Target, phospholipase D from Clostridia (possibly one domain of it): MIEILVTGEKLVGKGIRSLGTVIEELIVSATDEIHVAAYLITSTTLVDLLAGAAGRGIRVYVVVNDLGEQPAGVREKLLAAVKKFEHFTVREFSRRNKGVLHAKVLVVDRNKAVVGSANFTYSGMTEGNYEIAVLLEGREAAIIARIIEEL
Binder, a 93-residue minibinder, as it starts: NRFLDESDFRDIYDVLIEAMHAISSAGEEGLREIIARLEEFRRFLAEAERDARRAGASRRTQKRIRNAKKYAEYLLEEAREALREARARRRRR

The predicted pose of the binder on its target:
Amino acid sequence: MIEILVTGEKLVGKGIRSLGTVIEELIVSATDEIHVAAYLITSTTLVDLLAGAAGRGIRVYVVVNDLGEQPAGVREKLLAAVKKFEHFTVREFSRRNKGVLHAKVLVVDRNKAVVGSANFTYSGMTEGNYEIAVLLEGREAAIIARIIEEL
Amino acid sequence: NRFLDESDFRDIYDVLIEAMHAISSAGEEGLREIIARLEEFRRFLAEAERDARRAGASRRTQKRIRNAKKYAEYLLEEAREALREARARRRRR
């Protein structure tokens, strides 16, 4: 199953759900594990949601291109979560590989994935950008999670 | 036999997400209110978990209720820590 998601309130009123709302729901609804591959995480709220998942026993796996490129608040919260929870991990693509990890992907429980154009921002923190993403439900989400694990 | 549907879980998740946002910006009195509401909501979720098991709801439904209850418990710890910090700031003034 595929669902189209957007950032921008005007587009939501036509049967299209907000990207930010769906991301929040996916993380809160997780029962087993979460995978994130991100170039840039701009939302400390997103990291708080991921830490909350770890706090309730969900395994959280994050790959970013480079921690130094993340905003200081996000970097500090990611590192705090790694220190607090053994099942919260963060890897840096640039320390192991040439090239740049430019993905913007969230996978929950290997069954649902959000793939899109936007760096991970929390609803209400966008600066007027319009972004498009897809929500995938099914086997393809498990493939994406496996790819993230190999990055 | 559907004990809770997707609309019910969406409502549950909305309560938890709203609480998370409120904790990050609340003062001392607000945090006390958040804690009281979360304690009540956790009790609601614990009761819902027991009722779902008694009604024979699917294993998936029971797991989803349990995970929501665990998130409420996590947020309670976060709110209580935030309250302690707010009280400490007030004393230093």

The binder lies against a patch built from two target helices and the loops beside them. One helix offers Glu24, Glu25, Val28 and Ser29, and runs into a loop with Ala30, Thr31 and Asp32. The other offers Thr45, Asp48, Leu49, Ala51, Gly52, Gly55 and Arg56, with Ile58 just beyond it; Lys84 and Phe85 sit at the edge. The patch is therefore mixed: a greasy middle, acidic groups on one side, and basic groups at Arg56 and Lys84. The binder meets it with its helices 1 and 3.

Every structure here is computed, and each verdict on binding is judged from those modelled complexes and their interfaces, not from an experiment. Each variant is compared with the template, the best design so far.

## Tyr13, Lys63 and Asn67

In the starting template, Tyr13 is on helix 1, while Lys63 and Asn67 are on helix 3. What happens when all three become aliphatic, through Y13I, K63L and N67I?

The variant is predicted to bind more weakly, so the template stays as it is. Tyr13 rests on target Val28 and Ser29; Ile13 keeps Val28 but trades Ser29 for Glu25. Lys63 touches Thr31 and forms a salt bridge with Asp32, and Leu63 keeps only the Thr31 contact. Ile67 leaves Thr31 for Val28, Ser29 and Arg56. Losing a positive charge beside Asp32 is a likely cost, but the three mutations arrive together and cannot be ranked.

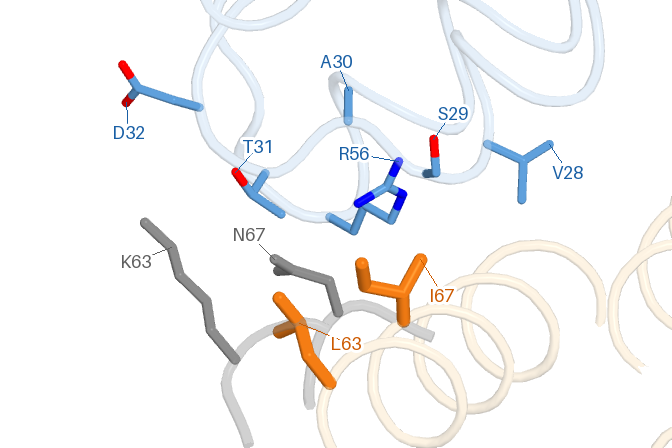
Close-up of N67I and K63L near target Val28, Ser29, Ala30, Thr31, Asp32 and Arg56, with old side chains gray, new ones orange and target residues blue. In every panel, a dashed line is a polar contact in that particular model; the description keeps to bonds found in a majority of the models.

## His21 to Lys

His21, on helix 1, sits against target Tyr122. Does H21K help or hurt?

It scores far above the template and becomes the new one. Lys21 gives up Tyr122, forms a salt bridge with target Glu24 and lies against Thr45. The probable reason is simple charge pairing: a lysine is reliably positive, and Glu24 is negative.

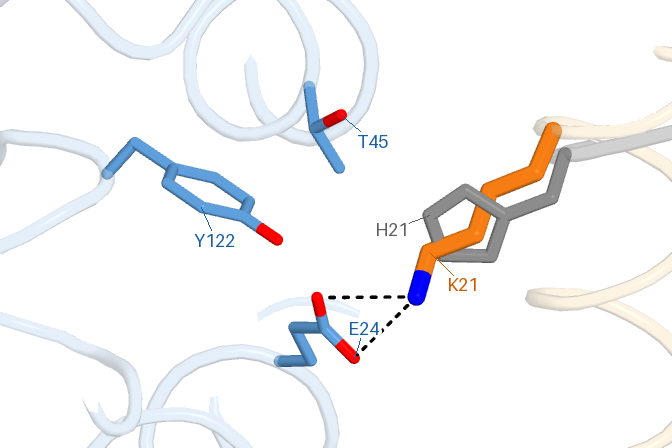
Close-up of H21K, with target Glu24, Thr45 and Tyr122.

## Tyr71 to His

Tyr71 is on helix 3, over target Val28, Gly52 and Arg56. How does the smaller, more polar ring of Y71H fare there?

Histidine makes a poorer predicted binder, and the mutation is not kept. The contacts do not readily show why: His71 still touches all three target residues and adds a hydrogen bond to Arg56, while the binder's Leu16 settles against Val28. Perhaps the smaller ring simply covers less of the greasy surface.

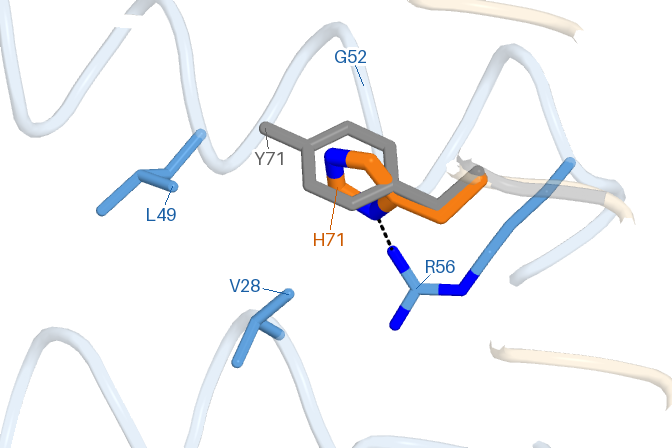
Close-up of Y71H, with target Val28, Leu49, Gly52 and Arg56.

## Leu16, Arg60 and Lys63

Leu16 is on helix 1; Arg60 and Lys63 are on helix 3. What comes of combining L16I, R60K and K63F?

Together they are predicted to be severely damaging, and the template is unchanged. Ile16 makes fuller contact with target Val28 than Leu16 does. Lys60 no longer sits near target Lys112, whose matching charge Arg60 faces. Phe63, however, loses both Thr31 and the salt bridge with Asp32, and the binder's Arg10 loses its salt bridge with Glu25. The missing charge pairs may explain the drop, though no single mutation can be blamed.

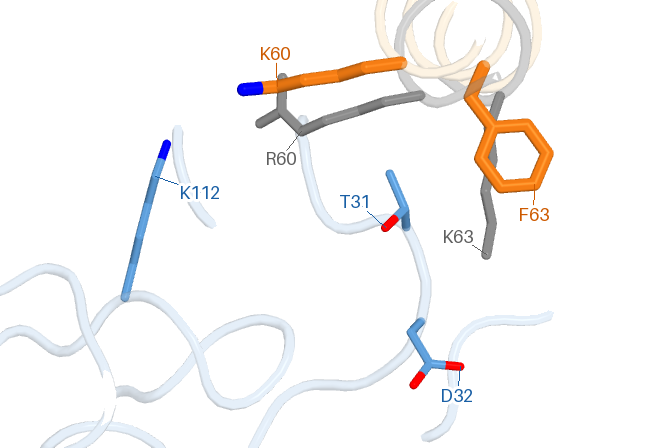
Close-up of K63F and R60K, with target Thr31, Asp32 and Lys112.

## Arg32 to Glu

Arg32 is on helix 2, with no lasting contact to the target. Does reversing its charge, by R32E, matter?

Hardly at all: the variant scores level with the template, and the mutation is not carried forward. Glu32 does not engage the target either. A side chain this far from the partner probably has little direct say in binding, whatever its charge.

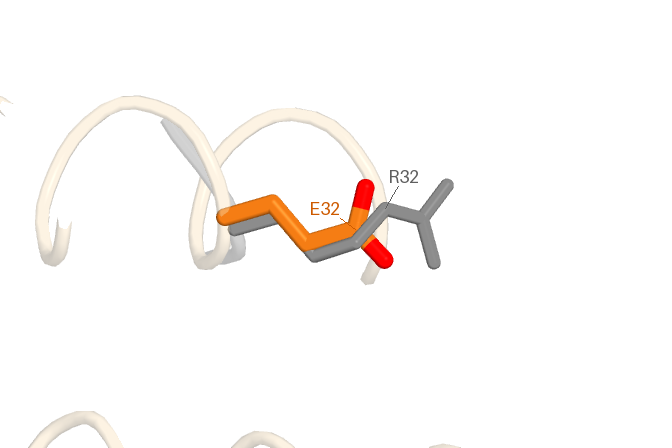
Close-up of R32E, with no target residue close enough to be drawn.

## Tyr71 to Gln

Tyr71 still covers target Val28, Gly52 and Arg56. Can the flexible, polar side chain of Y71Q take its place?

The predictions say it binds more weakly, and tyrosine stays. Gln71 holds on to Val28 and Arg56 and gains a hydrogen bond to Arg56, but it no longer touches Gly52. The binder's Leu16 again moves onto Val28. One new polar contact seems not to repay the loss of an aromatic ring.

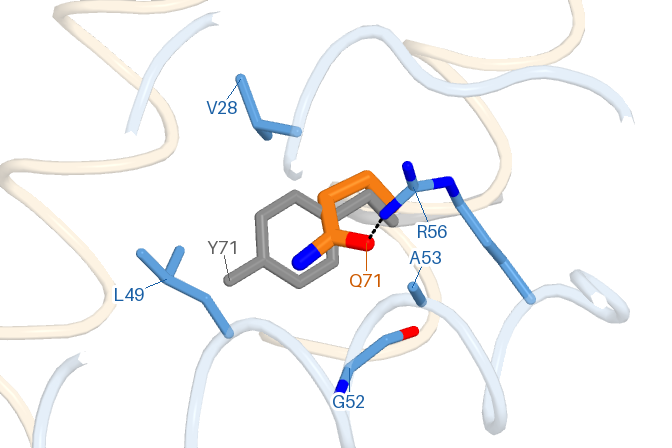
Close-up of Y71Q, with target Val28, Leu49, Gly52, Ala53 and Arg56.

## Tyr74 to Trp

Tyr74, one turn along helix 3 from Tyr71, sits against target Gly52 and Gly55. Is there room for the larger ring system of Y74W?

This mutation is predicted to be highly damaging, and it is dropped. Trp74 touches the same two glycines, so its own contacts look intact. What disappears is nearby: the binder's Glu78 loses its salt bridge with target Lys84. The extra bulk may push the surroundings out of place.

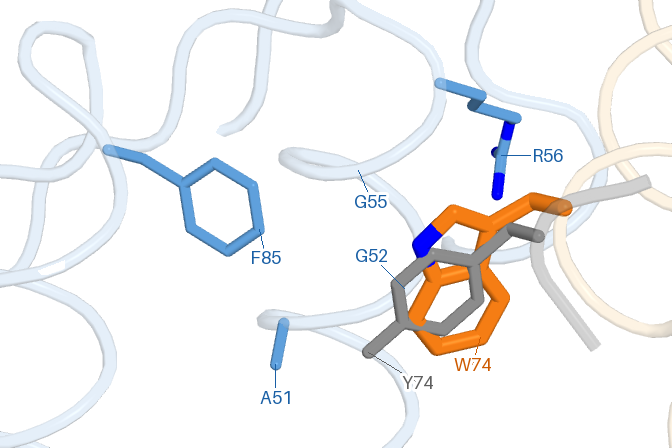
Close-up of Y74W, with target Ala51, Gly52, Gly55, Arg56 and Phe85.

## Tyr71 to Met

If position 71 needs only greasy volume, methionine might serve. What does Y71M do?

It scores far below the template, which keeps Tyr71. Met71 has only a marginal hold on target Gly52 and Arg56 and loses Val28 altogether, and the binder's Arg10 gives up its salt bridge with Glu25. A slim, flexible chain probably cannot fill the space of a broad aromatic ring.

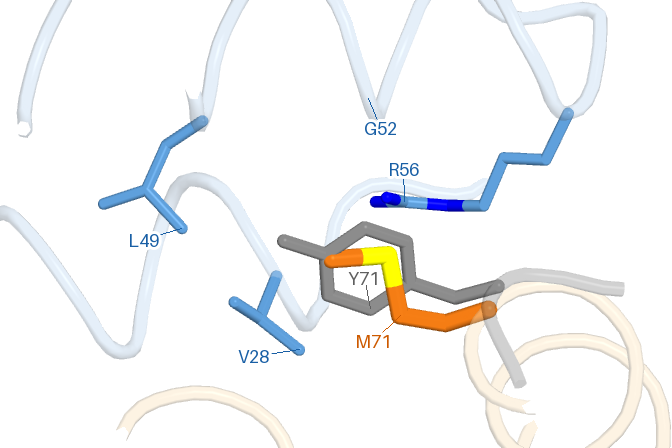
Close-up of Y71M, with target Val28, Leu49, Gly52 and Arg56.

## Tyr13 to Ala

Tyr13, on helix 1, rests on target Val28 and Ser29. How much rides on its side chain, if Y13A trims it to a single methyl group?

A great deal, by prediction: the variant is a much poorer binder and is set aside. Ala13 still meets Val28 but not Ser29. Leu16 gains contact with Val28, without rescuing the score. The likely cause is lost size, since alanine leaves much of the tyrosine's surface unreplaced.

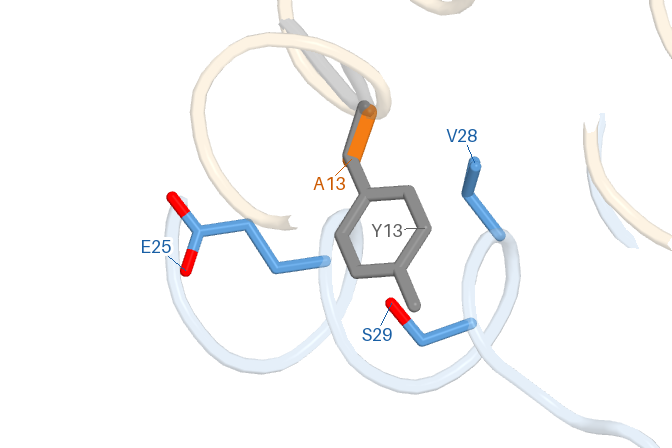
Close-up of Y13A, with target Glu25, Val28 and Ser29.

## Asn67 to Leu

Asn67, on helix 3, touches target Thr31. What does N67L bring?

It is predicted to bind more tightly, and Leu67 joins the template. The leucine keeps Thr31 and adds Arg56 and Ile58, while the binder's Lys63 gains a hydrogen bond to the backbone of Thr31. Not everything improves, as Arg10 loses its salt bridge with Glu25. A greasy side chain probably suits the neighbourhood of Ile58 better than a polar amide does.

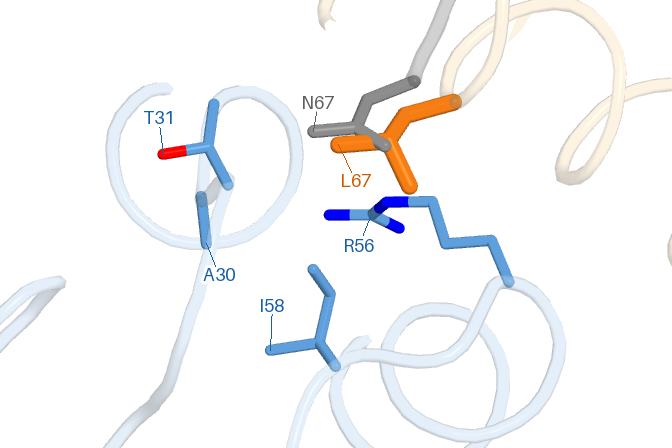
Close-up of N67L, with target Ala30, Thr31, Arg56 and Ile58.

## Tyr13 to Val

Valine is bigger than alanine but has no ring. Is Y13V enough to hold position 13?

Not according to the predictions, which place it below the template; Tyr13 remains. Val13 keeps target Val28, loses Ser29 and comes up against Glu25. Leu16 also reaches Val28, and the binder's Asp14 now lies near Glu25, where two negative charges are poorly matched. As with alanine, the shortfall in size and aromatic surface is the plainest explanation.

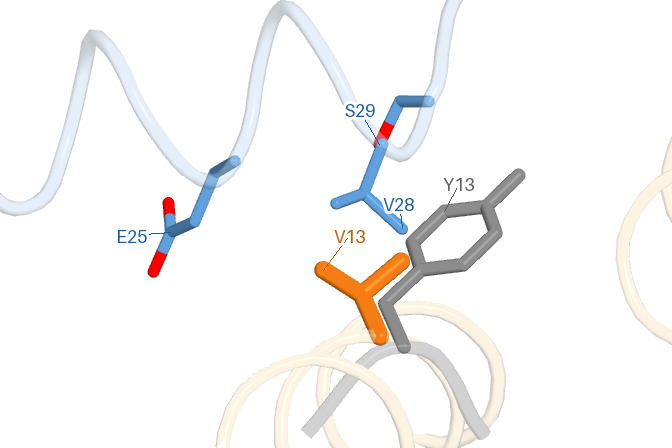
Close-up of Y13V, with target Glu25, Val28 and Ser29.

## Tyr13, Lys21 and Tyr74

Three contact positions change together here: Y13L and K21L on helix 1, and Y74F on helix 3. How does the set perform?

The combination scores far below the template and goes no further. The predicted pose is too uncertain for its new contacts to be read. In the template, Tyr13 covers target Val28 and Ser29, Lys21 pairs with Glu24, and Tyr74 lies on Gly52 and Gly55. Removing the charge opposite Glu24 is a plausible part of the harm, but the shares cannot be separated.

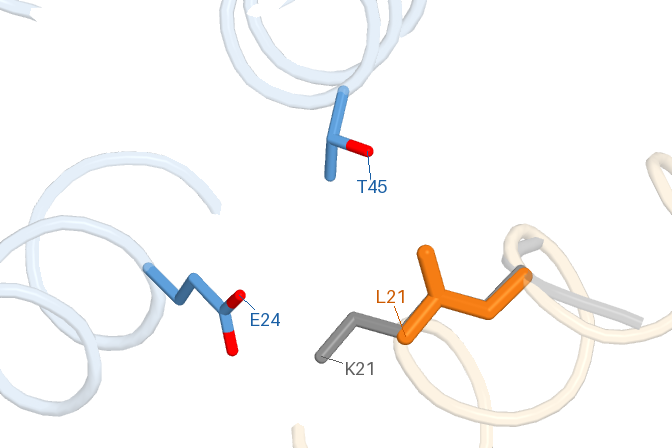
Close-up of K21L, with target Glu24 and Thr45, the variant being laid onto the earlier design's pose.

## Ala68 to His

Ala68 is on helix 3, among the contact residues but without a lasting target contact of its own. Can A68H turn it into a useful one?

The mutation is predicted to be strongly damaging, and alanine stays. His68 only grazes target Val28. Meanwhile the binder's Tyr13 shifts from Ser29 to Glu25, although Ile17 gains Leu49. The added bulk may disturb a closely fitted stretch of the interface.

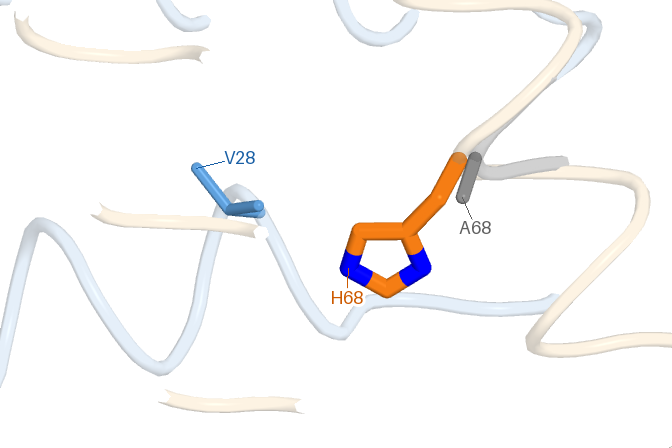
Close-up of A68H, with target Val28.

## Met20, Ser25 and Lys70

Met20 and Ser25 are on helix 1, Lys70 on helix 3. What is the joint effect of M20T, S25V and K70R?

The trio is a better predicted binder, and all three mutations enter the template. Met20 touches target Leu49; Thr20 touches both Leu49 and Asp48. Arg70 stays against Arg56 just as Lys70 does, and position 25 makes no lasting contact before or after. Elsewhere, Tyr74 gains Ala51 and Phe85, and Leu16 gains Val28. A small polar threonine plausibly suits the edge near Asp48, but the credit belongs to the set.

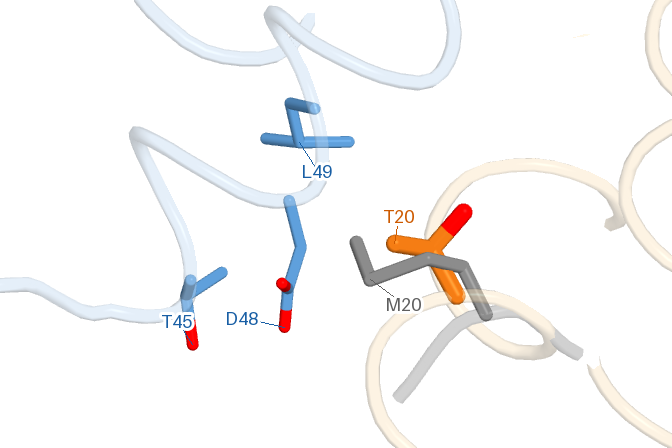
Close-up of M20T, with target Thr45, Asp48 and Leu49.

## Tyr71 to His on the current template

The surroundings of Tyr71 now include Leu67, Thr20, Val25 and Arg70. Does Y71H behave as it does on the earlier template?

This time it is tolerated: the score is about the same, so the template keeps Tyr71. His71 retains target Gly52 and Arg56, with a hydrogen bond to Arg56, but loses Val28, as does Leu16. The contacts alone do not explain why the cost seen earlier fades. The altered neighbours may compensate.

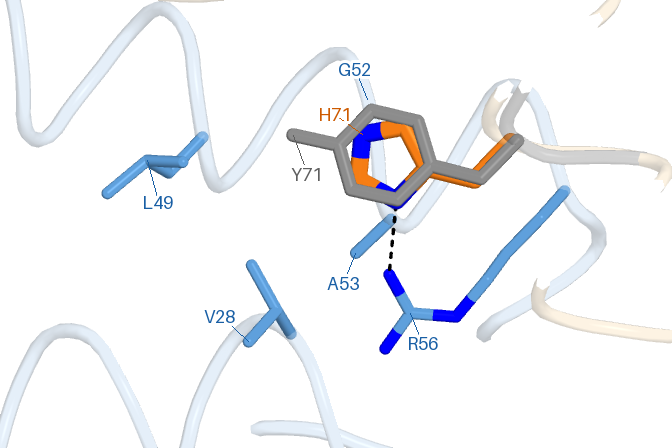
Close-up of Y71H, with target Val28, Leu49, Gly52, Ala53 and Arg56.

## Lys21, Lys63 and Leu67

Now K21F on helix 1 joins K63V and L67F on helix 3. Can greasy side chains replace both lysines while a ring replaces the leucine?

The variant is predicted to bind much more weakly, and none of it is kept. No trustworthy pose emerges, so the new contacts stay unknown. The template's Lys21 pairs with target Glu24, its Lys63 with Asp32, and its Leu67 covers Thr31, Arg56 and Ile58. Giving up two positive charges facing acids is a likely cause, though the effect of L67F cannot be isolated.

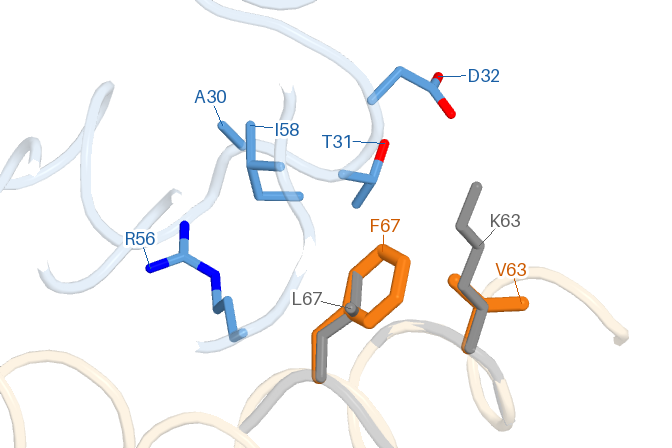
Close-up of L67F and K63V, with target Ala30, Thr31, Asp32, Arg56 and Ile58, the variant being laid onto the earlier design's pose.

## The best design

The overall best is the template carrying H21K, N67L, M20T, S25V and K70R, which is predicted to bind far more tightly than the starting design.

Best design: NRFLDESDFRDIYDVLIEATKAISVAGEEGLREIIARLEEFRRFLAEAERDARRAGASRRTQKRIRLAKRYAEYLLEEAREALREARARRRRR

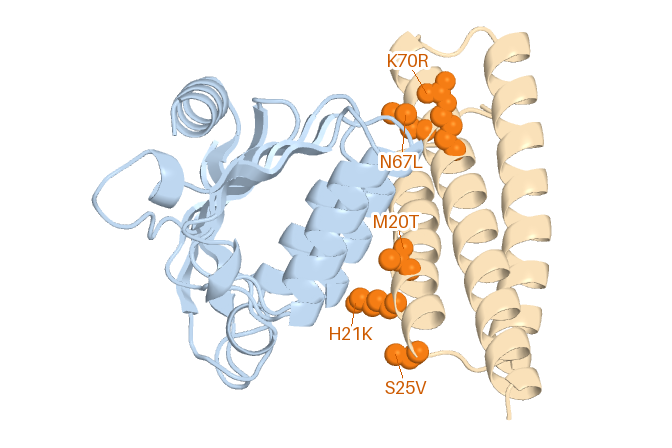
The whole final complex, with the target pale blue, the binder pale orange and the side chains that differ from the start shown as orange spheres.

## What this target wants from a binder

The predictions favor a broad aromatic side chain at position 13, over target Val28 and Ser29. Alanine and valine each score lower alone, and isoleucine and leucine appear only in losing combinations. Position 71 also favors tyrosine, over Val28, Gly52 and Arg56: glutamine and methionine fall short, while histidine costs binding on one template and matches tyrosine on another. At position 74, tyrosine suits the glycines, and tryptophan appears too large.

Positive charge belongs opposite the target's acids. Lysine at 21, facing Glu24, brings a large predicted gain by itself. Lysine at 63, facing Asp32, is supported less directly, because its replacements always come with other mutations. Position 67 favors leucine near Thr31, Arg56 and Ile58; isoleucine and phenylalanine there are tested only in company. Threonine at 20 and arginine at 70 belong to a winning set, so their separate worth is open.

What the predictions advise against is trimming the tyrosines, adding bulk at positions 68 or 74, and trading the lysines at 21 and 63 for greasy residues, with the caution that the lysine losses are never seen alone. Changes away from the interface, such as position 32, seem to offer little.